The binder covers a surface of the target built from two neighbouring helices, the loop that leads into one of them, and a second loop close by. Hydrophobic and aromatic patches there sit among many lysines. The target is an archaeal protein domain of the ribosomal eL8/eL30/eS12/Gadd45 family, and the binder is a 91-residue helical minibinder.

Target sequence: MERVKKAIEEGRAQFGAKQSIEAMKNRNAEIVVVAKDSPEFKSAQYYQQAGGVEIITLDRSEDIRTFCKKPFKISMLVVLKTKKANKADKDEK

Starting binder sequence: SEQRREIAALEARLLALLERIDPRKAQEVRDMIRLHARGMPGYIHPDFEHPPESPEGRLEMANLRRQYQDALDIYRDMLKDMLREARAAAA

Backbone model:
């Protein structure tokens, strides 16, 4: 989880199941954190087979929310290998 | 709903194909379908009878509705991907 904290600080993380699954499908996911109680848990396992992503499992979406200090439950988040190609309005640091 | 009917159709198409070409995988998919159907009601509030009265309640409801819809979208897309793989294997 320390690497996930660093990635969040560096702006390399995206929050949400849809964005996380899309990153896995595009082979742009380095780490995925997913809750066992989420309906997306099986989909995360399916797309993990497609390539080389580390999956960290927490028991509940509430545990992810607490870790990220968000005001709503988060079932899944992703640490990207690189920022999305769609970052044209912000220059690369 | 319309998306639930689409999902059921995808499940049926996938199973029909896998029964012909890979019966073991067909059984794995049947088990997956049962587990998904069992798990969705535990986290789903697709229709609240009473609107939330507080800002916190409204935020929670909006988040739950979004999670429900995202779960359906992701599962449908996964079924489409699995069907594509099965069709390629049958070719």
């Amino acid at each position: 989880m320390e690497r996930v904290k660093k990635a969040i600080e560096e702006g390399r993380a995206q929050f949400g199941a849809k964005q996380s699954i899309e990153a896995m499908k595009n082979r742009n996911a380095e780490i995925v954190v997913v809750a066992k109680d989420s309906p997306e848990f099986k989909s995360a396992q399916y797309y993990q087979q497609a390539g080389g992503v580390e999956i960290i499992t927490l028991d509940r979406s509430e545990d992810i929310r607490t870790f990220c200090k968000k005001p709503f439950k988060i079932s899944m988040l992703v640490v990207l290998k690189t920022k999305k190609a769609n970052k044209a309005d912000k220059d690369e640091k | 709903s319309e998306q639930r009917r689409e999902i059921a159709a995808l499940e049926a198409r996938l199973l029909a194909l896998l029964e012909r070409i890979d019966p073991r995988k067909a059984q794995e998919v049947r088990d997956m379908i049962r587990l998904h159907a069992r798990g969705m009601p535990g986290y789903i509030h697709p229709d609240f009878e009473h609107p939330p009265e507080s800002p916190e309640g409204r935020l929670e409801m909006a988040n739950l509705r979004r999670q429900y819809q995202d779960a359906l979208d992701i599962y449908r897309d996964m079924l489409k991907d699995m069907l594509r793989e099965a069709r390629a294997a049958a070719a």

Every structure and every change in binding reported here was computed, not measured at the bench.

In the starting model, binder helices 2 and 3 made the interface. On helix 2, the binder's Met40 and Tyr43 lay against the target's Pro39, in the loop before a target helix. Along binder helix 3, Asn63 and Gln67 hydrogen-bonded to the backbone of the target's Lys73, Asp73 paired with the target's Lys18, and Ile74 sat among the target's Ala17, Ile21 and Glu40. Farther along, Met78, Asp81, Met82 and Glu85 met the target's Tyr46, with Met78 and Asp81 also reaching Tyr47. Each mutant below was built on the running best, which at first was this starting design.

The first mutant carried H36W and G39A, both on binder helix 2. It came out ahead in the prediction and became the running best. Neither His36 nor Gly39 had held a steady target contact. Afterwards Trp36 packed against the target's Pro39, and Ala39 touched Ser38 and Pro39. A likely reason is that both swaps put more nonpolar surface beside a proline, though the pair was not separated.

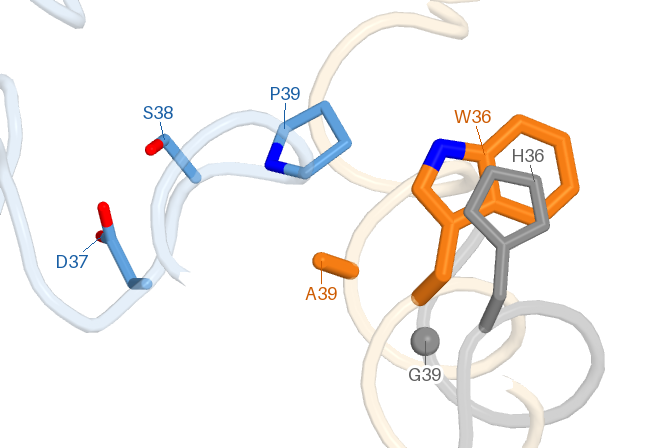
H36W and G39A beside the target's Asp37, Ser38 and Pro39; the old side chains are gray, the new ones orange and the target's residues blue. Dashes in these pictures mark polar contacts in a single prediction; the text follows the consensus of the predictions, so the two can differ.

The next mutant combined E56L, L64Y and Q67M, all on binder helix 3. It too came out ahead in the prediction and replaced the running best. Leu56 touched the target no more than Glu56 had. Tyr64 gained packing on the target's Lys73, while Met67 gave up Gln67's hydrogen bond to the Lys73 backbone and packed on that residue instead. The binder's Tyr43 also picked up contacts with the target's Glu40 and Lys73. The long carbon chain of a lysine can accept such packing, which may be why the exchange paid, but the share of each swap is unknown.

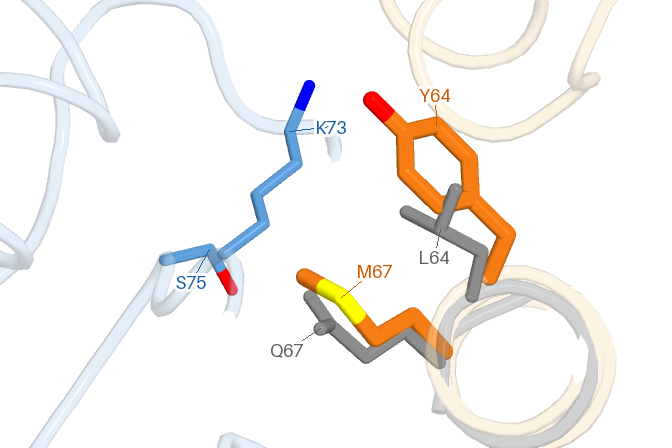
Q67M and L64Y beside the target's Lys73 and Ser75.

Then came a mutant with R24A, M32A, W36K and Y68G. It fell far behind in the prediction, so the running best stood. Arg24 and Tyr68 had made no steady target contact, whereas Met32 had packed on the target's Lys42 and Trp36 on Pro39. The model could not place this mutant reliably, so its new contacts cannot be read. Replacing an aromatic ring with a charged chain at Pro39 probably hurt, but four swaps came together.

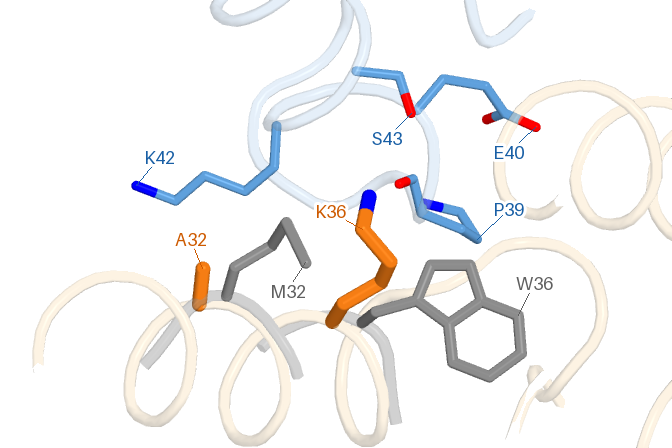
W36K and M32A, with the mutant laid onto the earlier design's pose, beside the target's Pro39, Glu40, Lys42 and Ser43.

A39G and D70K made up the following mutant. It was far behind in the prediction and was dropped. Ala39 had packed on the target's Ser38 and Pro39, and Asp70 on the target's Lys18; no trustworthy placement showed what replaced them. A lysine at position 70 would face another lysine, and that repulsion is a plausible cause, though the loss of Ala39's methyl group came with it.

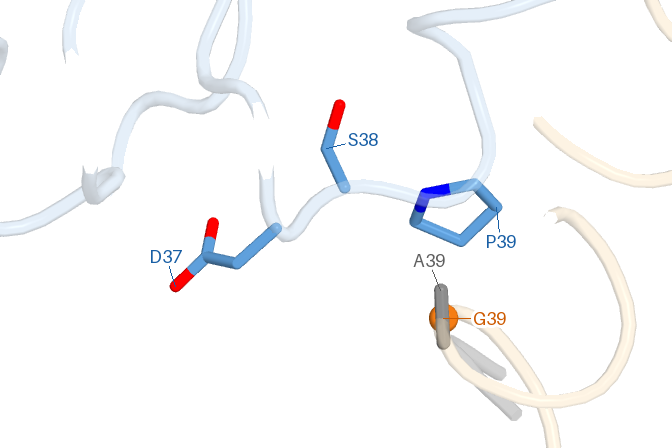
A39G, with the mutant laid onto the earlier design's pose, beside the target's Asp37, Ser38 and Pro39.

Another mutant held D70N, I74E and D81E on binder helix 3. It came out far behind in the prediction, leaving the running best unchanged. Ile74 had been packed on the target's Ala17 and Ile21, and Asp81 had packed on Tyr46 and hydrogen-bonded to Tyr47. In the new model the binder sat differently: Glu74 formed a salt bridge with Lys73, Asn70 only grazed Lys73, and Glu81 had no steady partner. An acid is poorly suited to the nonpolar spot that Ile74 had filled, which may explain the shift.

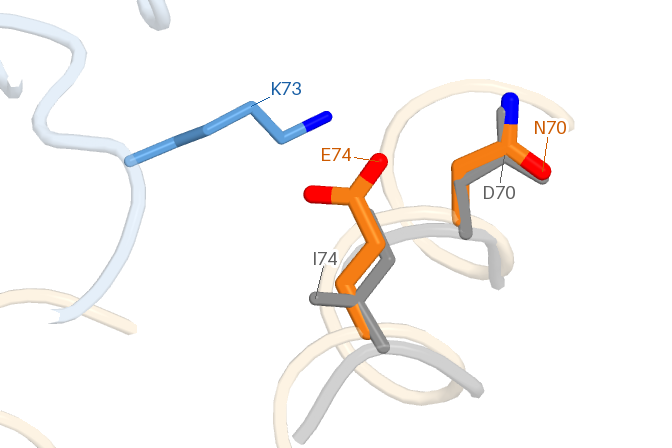
I74E and D70N beside the target's Lys73, with the old binder laid onto the new pose.

N63D, I74N and D81L were tested together next. This mutant was far behind in the prediction, and the running best remained. Asn63 had hydrogen-bonded to the backbone of the target's Lys73, Ile74 had packed on Ala17 and Ile21, and Asp81 had engaged Tyr46 and Tyr47. The modelled complex was too uncertain to show their successors' contacts. Polar Asn74 in place of a greasy isoleucine is one probable fault among three swaps.

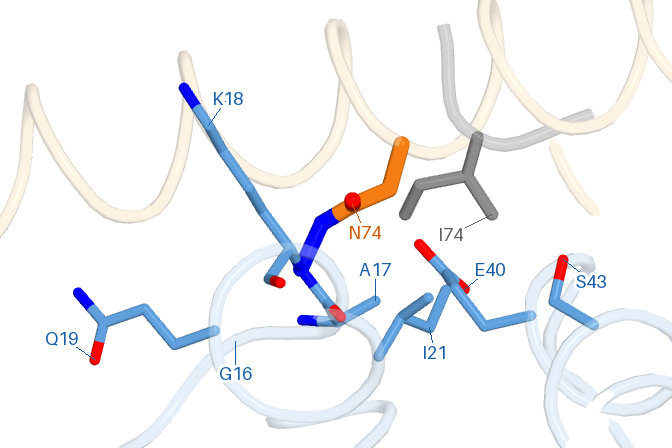
I74N with the target's Gly16, Ala17, Lys18, Gln19, Ile21, Glu40 and Ser43.

The mutant with M67W and D81W put a tryptophan at two helix 3 positions. It also trailed by a wide margin in the prediction and was not kept. Met67 had packed on the target's Lys73, and Asp81 had packed on Tyr46 and hydrogen-bonded to Tyr47. The new placement was not dependable. Two much bulkier side chains may not have fitted in a close interface, but which one mattered more cannot be told.

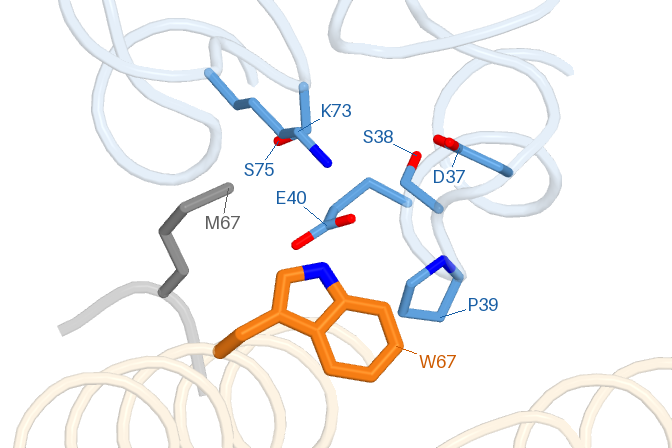
M67W with the target's Asp37, Ser38, Pro39, Glu40, Lys73 and Ser75.

A39G returned in the next mutant, this time with D70P. The result was again far behind in the prediction, and the running best was retained. The contacts at stake were Ala39's with the target's Ser38 and Pro39 and Asp70's with Lys18, and again no reliable pose replaced them. Proline disrupts a helix when placed within it, so D70P probably disturbed more than its own contact.

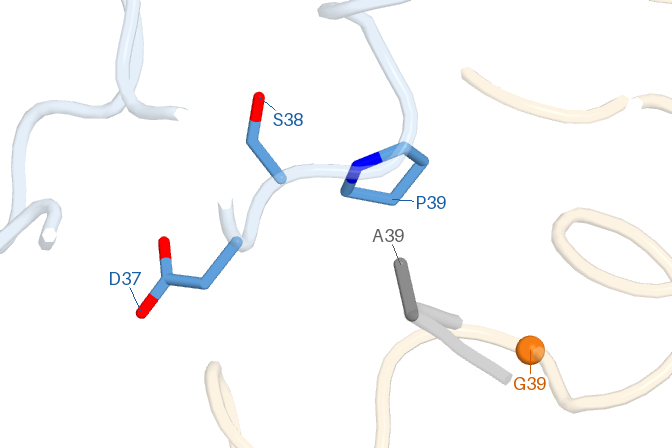
A39G, with the mutant laid onto the earlier design's pose, beside the target's Asp37, Ser38 and Pro39.

M32I, Y64K and D77K formed the next mutant. It came out far behind in the prediction, with no change to the running best. Met32 had packed on the target's Lys42, Tyr64 on Lys73, and Asp77 had come only lightly near Lys25 and Tyr47. The mutant's own interface could not be modelled with confidence. Two added lysines facing a lysine-rich surface probably brought repulsion.

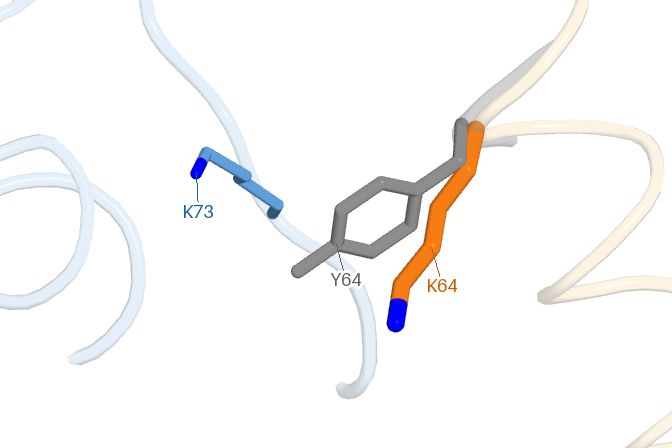
Y64K, with the mutant laid onto the earlier design's pose, beside the target's Lys73.

The following mutant carried K25A, Y64A, M67Q and A71S. It came out behind in the prediction, by a clear but not extreme margin, and was set aside. The binder's residue 25 had no steady target contact before or after. Ala64 lost Tyr64's packing on the target's Lys73, while Gln67 exchanged packing for a hydrogen bond to that residue's backbone. Ser71 kept Ala71's contact with Pro39 and added a hydrogen bond to Glu40. The binder's Tyr43 moved from Lys73 to Ser75. The new polar contacts apparently did not repay the lost packing.

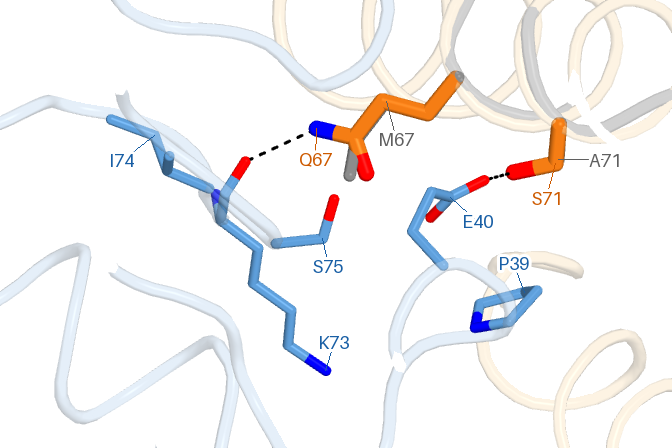
M67Q and A71S with the target's Pro39, Glu40, Lys73, Ile74 and Ser75.

I74T, M78A and D81N came next as one mutant. It was far behind in the prediction, so the running best carried on. Ile74 had lain on the target's Ala17 and Ile21, Met78 on Ser43, Tyr46 and Tyr47, and Asp81 against the same two tyrosines. No firm pose emerged for the replacements. Threonine and alanine offer less nonpolar surface than isoleucine and methionine, which fits the loss without isolating it.

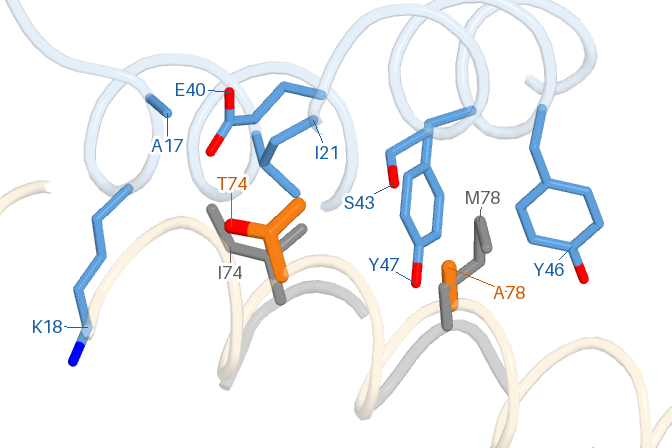
I74T and M78A, with the mutant laid onto the earlier design's pose, beside the target's Ala17, Lys18, Ile21, Glu40, Ser43, Tyr46 and Tyr47.

Another mutant joined M40F, D70E, A71N and D81M. It finished far behind in the prediction and was discarded. Met40 and Ala71 had both packed on the target's Pro39, Asp70 on Lys18, and Asp81 had engaged Tyr46 and Tyr47. The new contacts were not resolved. D70E kept its negative charge, so lost charge at that position cannot be the reason; larger side chains at 40 and 71 may have crowded Pro39.

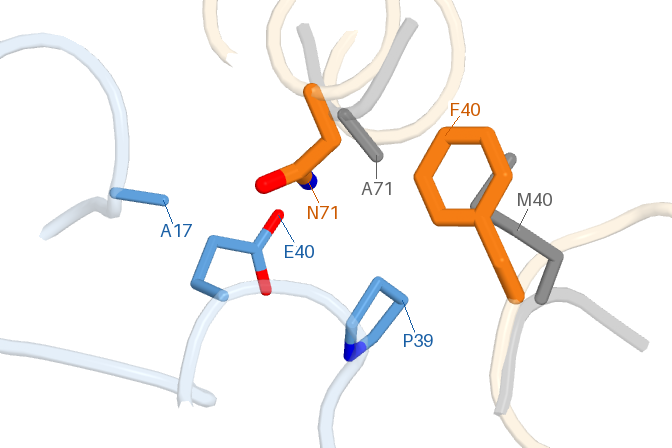
A71N and M40F, with the mutant laid onto the earlier design's pose, beside the target's Ala17, Pro39 and Glu40.

M67I and D81M were then paired. The mutant came out far behind in the prediction, and the running best held. Ile67 made only light contact with the target's Glu40 and Lys73, and Met81 did little more with Tyr46 and Tyr47, where Asp81 had packed and hydrogen-bonded. Elsewhere the binder's Tyr43 lost its contacts with Glu40 while gaining Ser75, and Asn63 lost its hydrogen bond to the Lys73 backbone. Methionine cannot replace the charge of aspartate, a probable part of the loss.

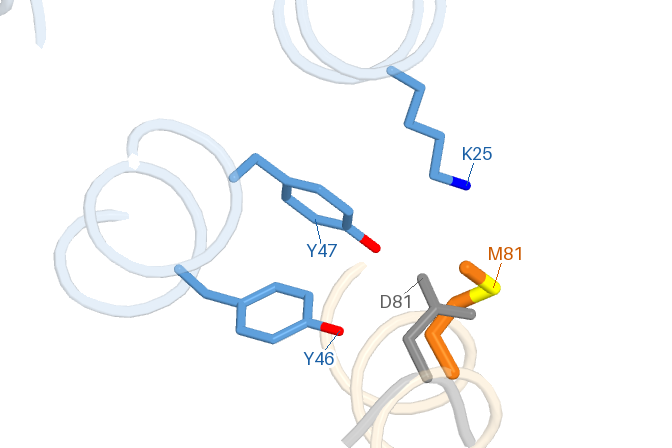
D81M with the target's Lys25, Tyr46 and Tyr47.

The next mutant contained S1G, M32A, Y64I and M67Q. It was far behind in the prediction and was not adopted. Residue 1 touched nothing on the target either way, and Ala32 still packed on the target's Lys42. Ile64, however, had no steady contact, Gln67 merely brushed Lys73, and the binder's Tyr43 lost its contacts with Glu40 and Lys73. Ile74 did gain packing on Glu40. The reduced packing around Lys73 is the likeliest explanation.

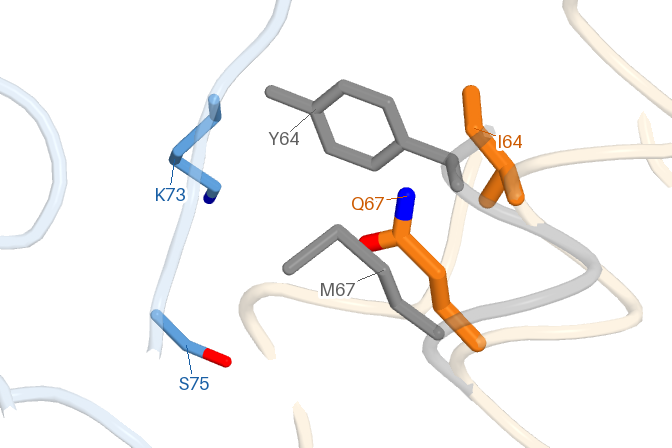
M67Q and Y64I with the target's Lys73 and Ser75.

L35V, A37R and P41Q on helix 2 were joined by M61R on helix 3. This mutant came out ahead in the prediction and became the running best. Val35 packed on the target's Lys42, which Leu35 had only lightly met; the other three positions had no steady target contact before or after. The binder's Glu49 now paired with Arg65, although it also lay near the like-charged Glu62. Tyr64 replaced its packing on Lys73 with a hydrogen bond, and Tyr43 lost packing on Glu40 and Lys73. These mixed changes do not clearly explain the gain, nor say which swap earned it.

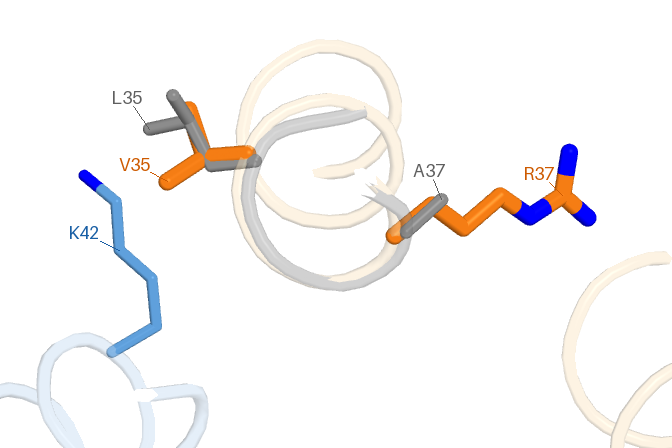
L35V and A37R with the target's Lys42.

S1Q, W36Y, A39Y and N63M were combined on this new running best. The mutant came out far behind in the prediction and was rejected. Tyr36 still packed on the target's Pro39, and Tyr39 reached Asp37, Ser38 and Pro39 and hydrogen-bonded to the backbone of Lys36. Asp81 gained a salt bridge with Lys25, and Tyr64 packed on Lys73. Against that, Met63 kept the packing on Phe72 but lost Asn63's hydrogen bond to the Lys73 backbone, and Glu49 lost its pairing with Arg65. Residue 1 stayed out of contact. More contacts at position 39 evidently did not ensure a better prediction.

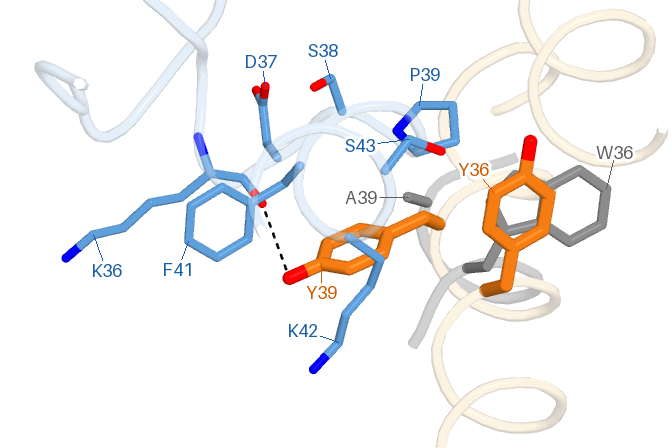
A39Y and W36Y with the target's Lys36, Asp37, Ser38, Pro39, Phe41, Lys42 and Ser43.

A39E and E60Y were tried together. This mutant came out plainly behind in the prediction, and the running best was unchanged. Glu39 packed on the target's Asp37, Ser38 and Pro39, and Tyr60 gained packing on Phe72, where Glu60 had made no steady contact. Yet Glu49 lost its salt bridge with Arg65, and Ala71 came away from Pro39. Placing Glu39 beside the target's Asp37 set two negative charges together, a possible cost.

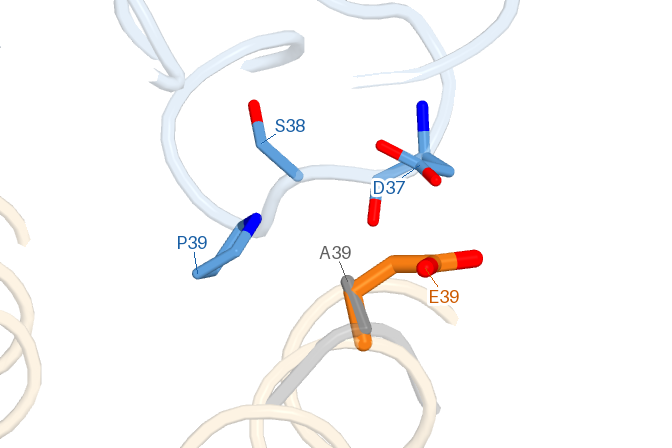
A39E with the target's Asp37, Ser38 and Pro39.

Y43M and E60A made up the last mutant. It came out clearly behind in the prediction and was not carried forward. Met43 still packed on the target's Pro39 but lost Tyr43's hydrogen bond to Glu40, and the binder's Tyr64 lost its hydrogen bond to Lys73. Residue 60 had no steady target contact in either form. Asp70 gained a salt bridge with Lys18 and Ile74 gained packing on Glu40, without offsetting the deficit. Losing the tyrosine's polar hydroxyl is a reasonable suspect.

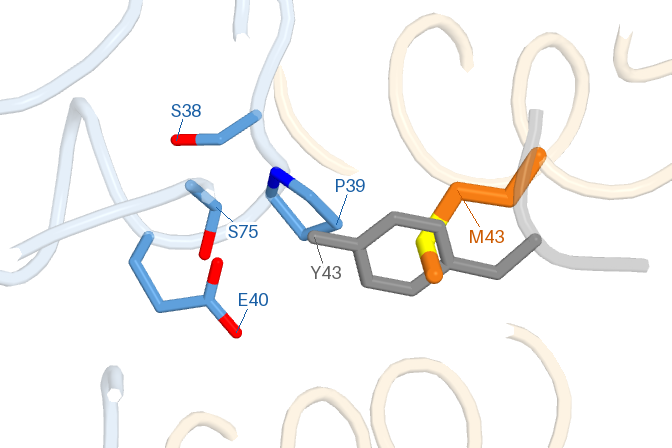
Y43M with the target's Ser38, Pro39, Glu40 and Ser75.

The overall best was therefore the mutant with L35V, A37R, P41Q and M61R, which also kept the five earlier swaps H36W, G39A, E56L, L64Y and Q67M. It came out far ahead of the starting design in the prediction.

Final binder sequence: SEQRREIAALEARLLALLERIDPRKAQEVRDMIRVWRRAMQGYIHPDFEHPPESPLGRLERANYRRMYQDALDIYRDMLKDMLREARAAAA

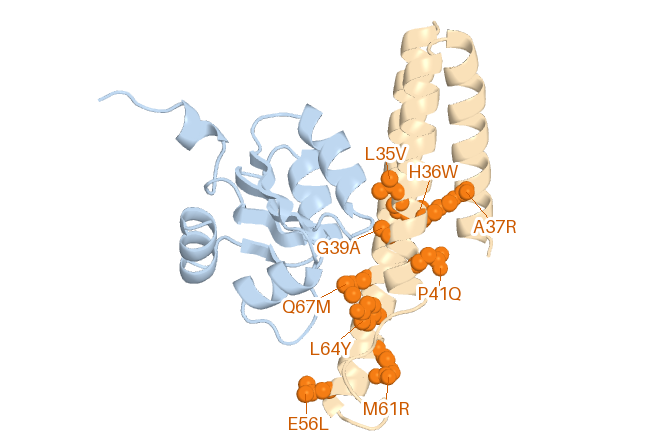
The whole final complex, with the target in pale blue, the binder in pale orange and the side chains that differ from the start as orange spheres.

Taken together, the predictions favored a binder whose helix 2 set nonpolar and aromatic side chains around the target's Pro39: Trp36, Ala39, Met40 and Tyr43, with Ala71 joining from helix 3. Position 39 did best with small alanine; glycine, tyrosine and glutamate there all belonged to mutants that fell behind. Tyr43 also supplied a hydrogen bond to the target's Glu40. Near Phe72 and Lys73, the favored set was Asn63, Tyr64 and Met67, mixing packing with hydrogen bonds.

Farther along helix 3, Ile74 filled the nonpolar spot by the target's Ala17 and Ile21, and every polar or charged replacement sat in a mutant that fell far behind. Met78 and Met82 suited the tyrosine patch, beside Asp81, for which no tested substitute came out ahead. The acids Asp70 and Asp73 suited the target's Lys18. The patterns to avoid were added lysines facing the target's lysines, proline within helix 3, and polar groups in the nonpolar spots. Since every mutant carried several swaps, these remain leads about single positions, not proofs.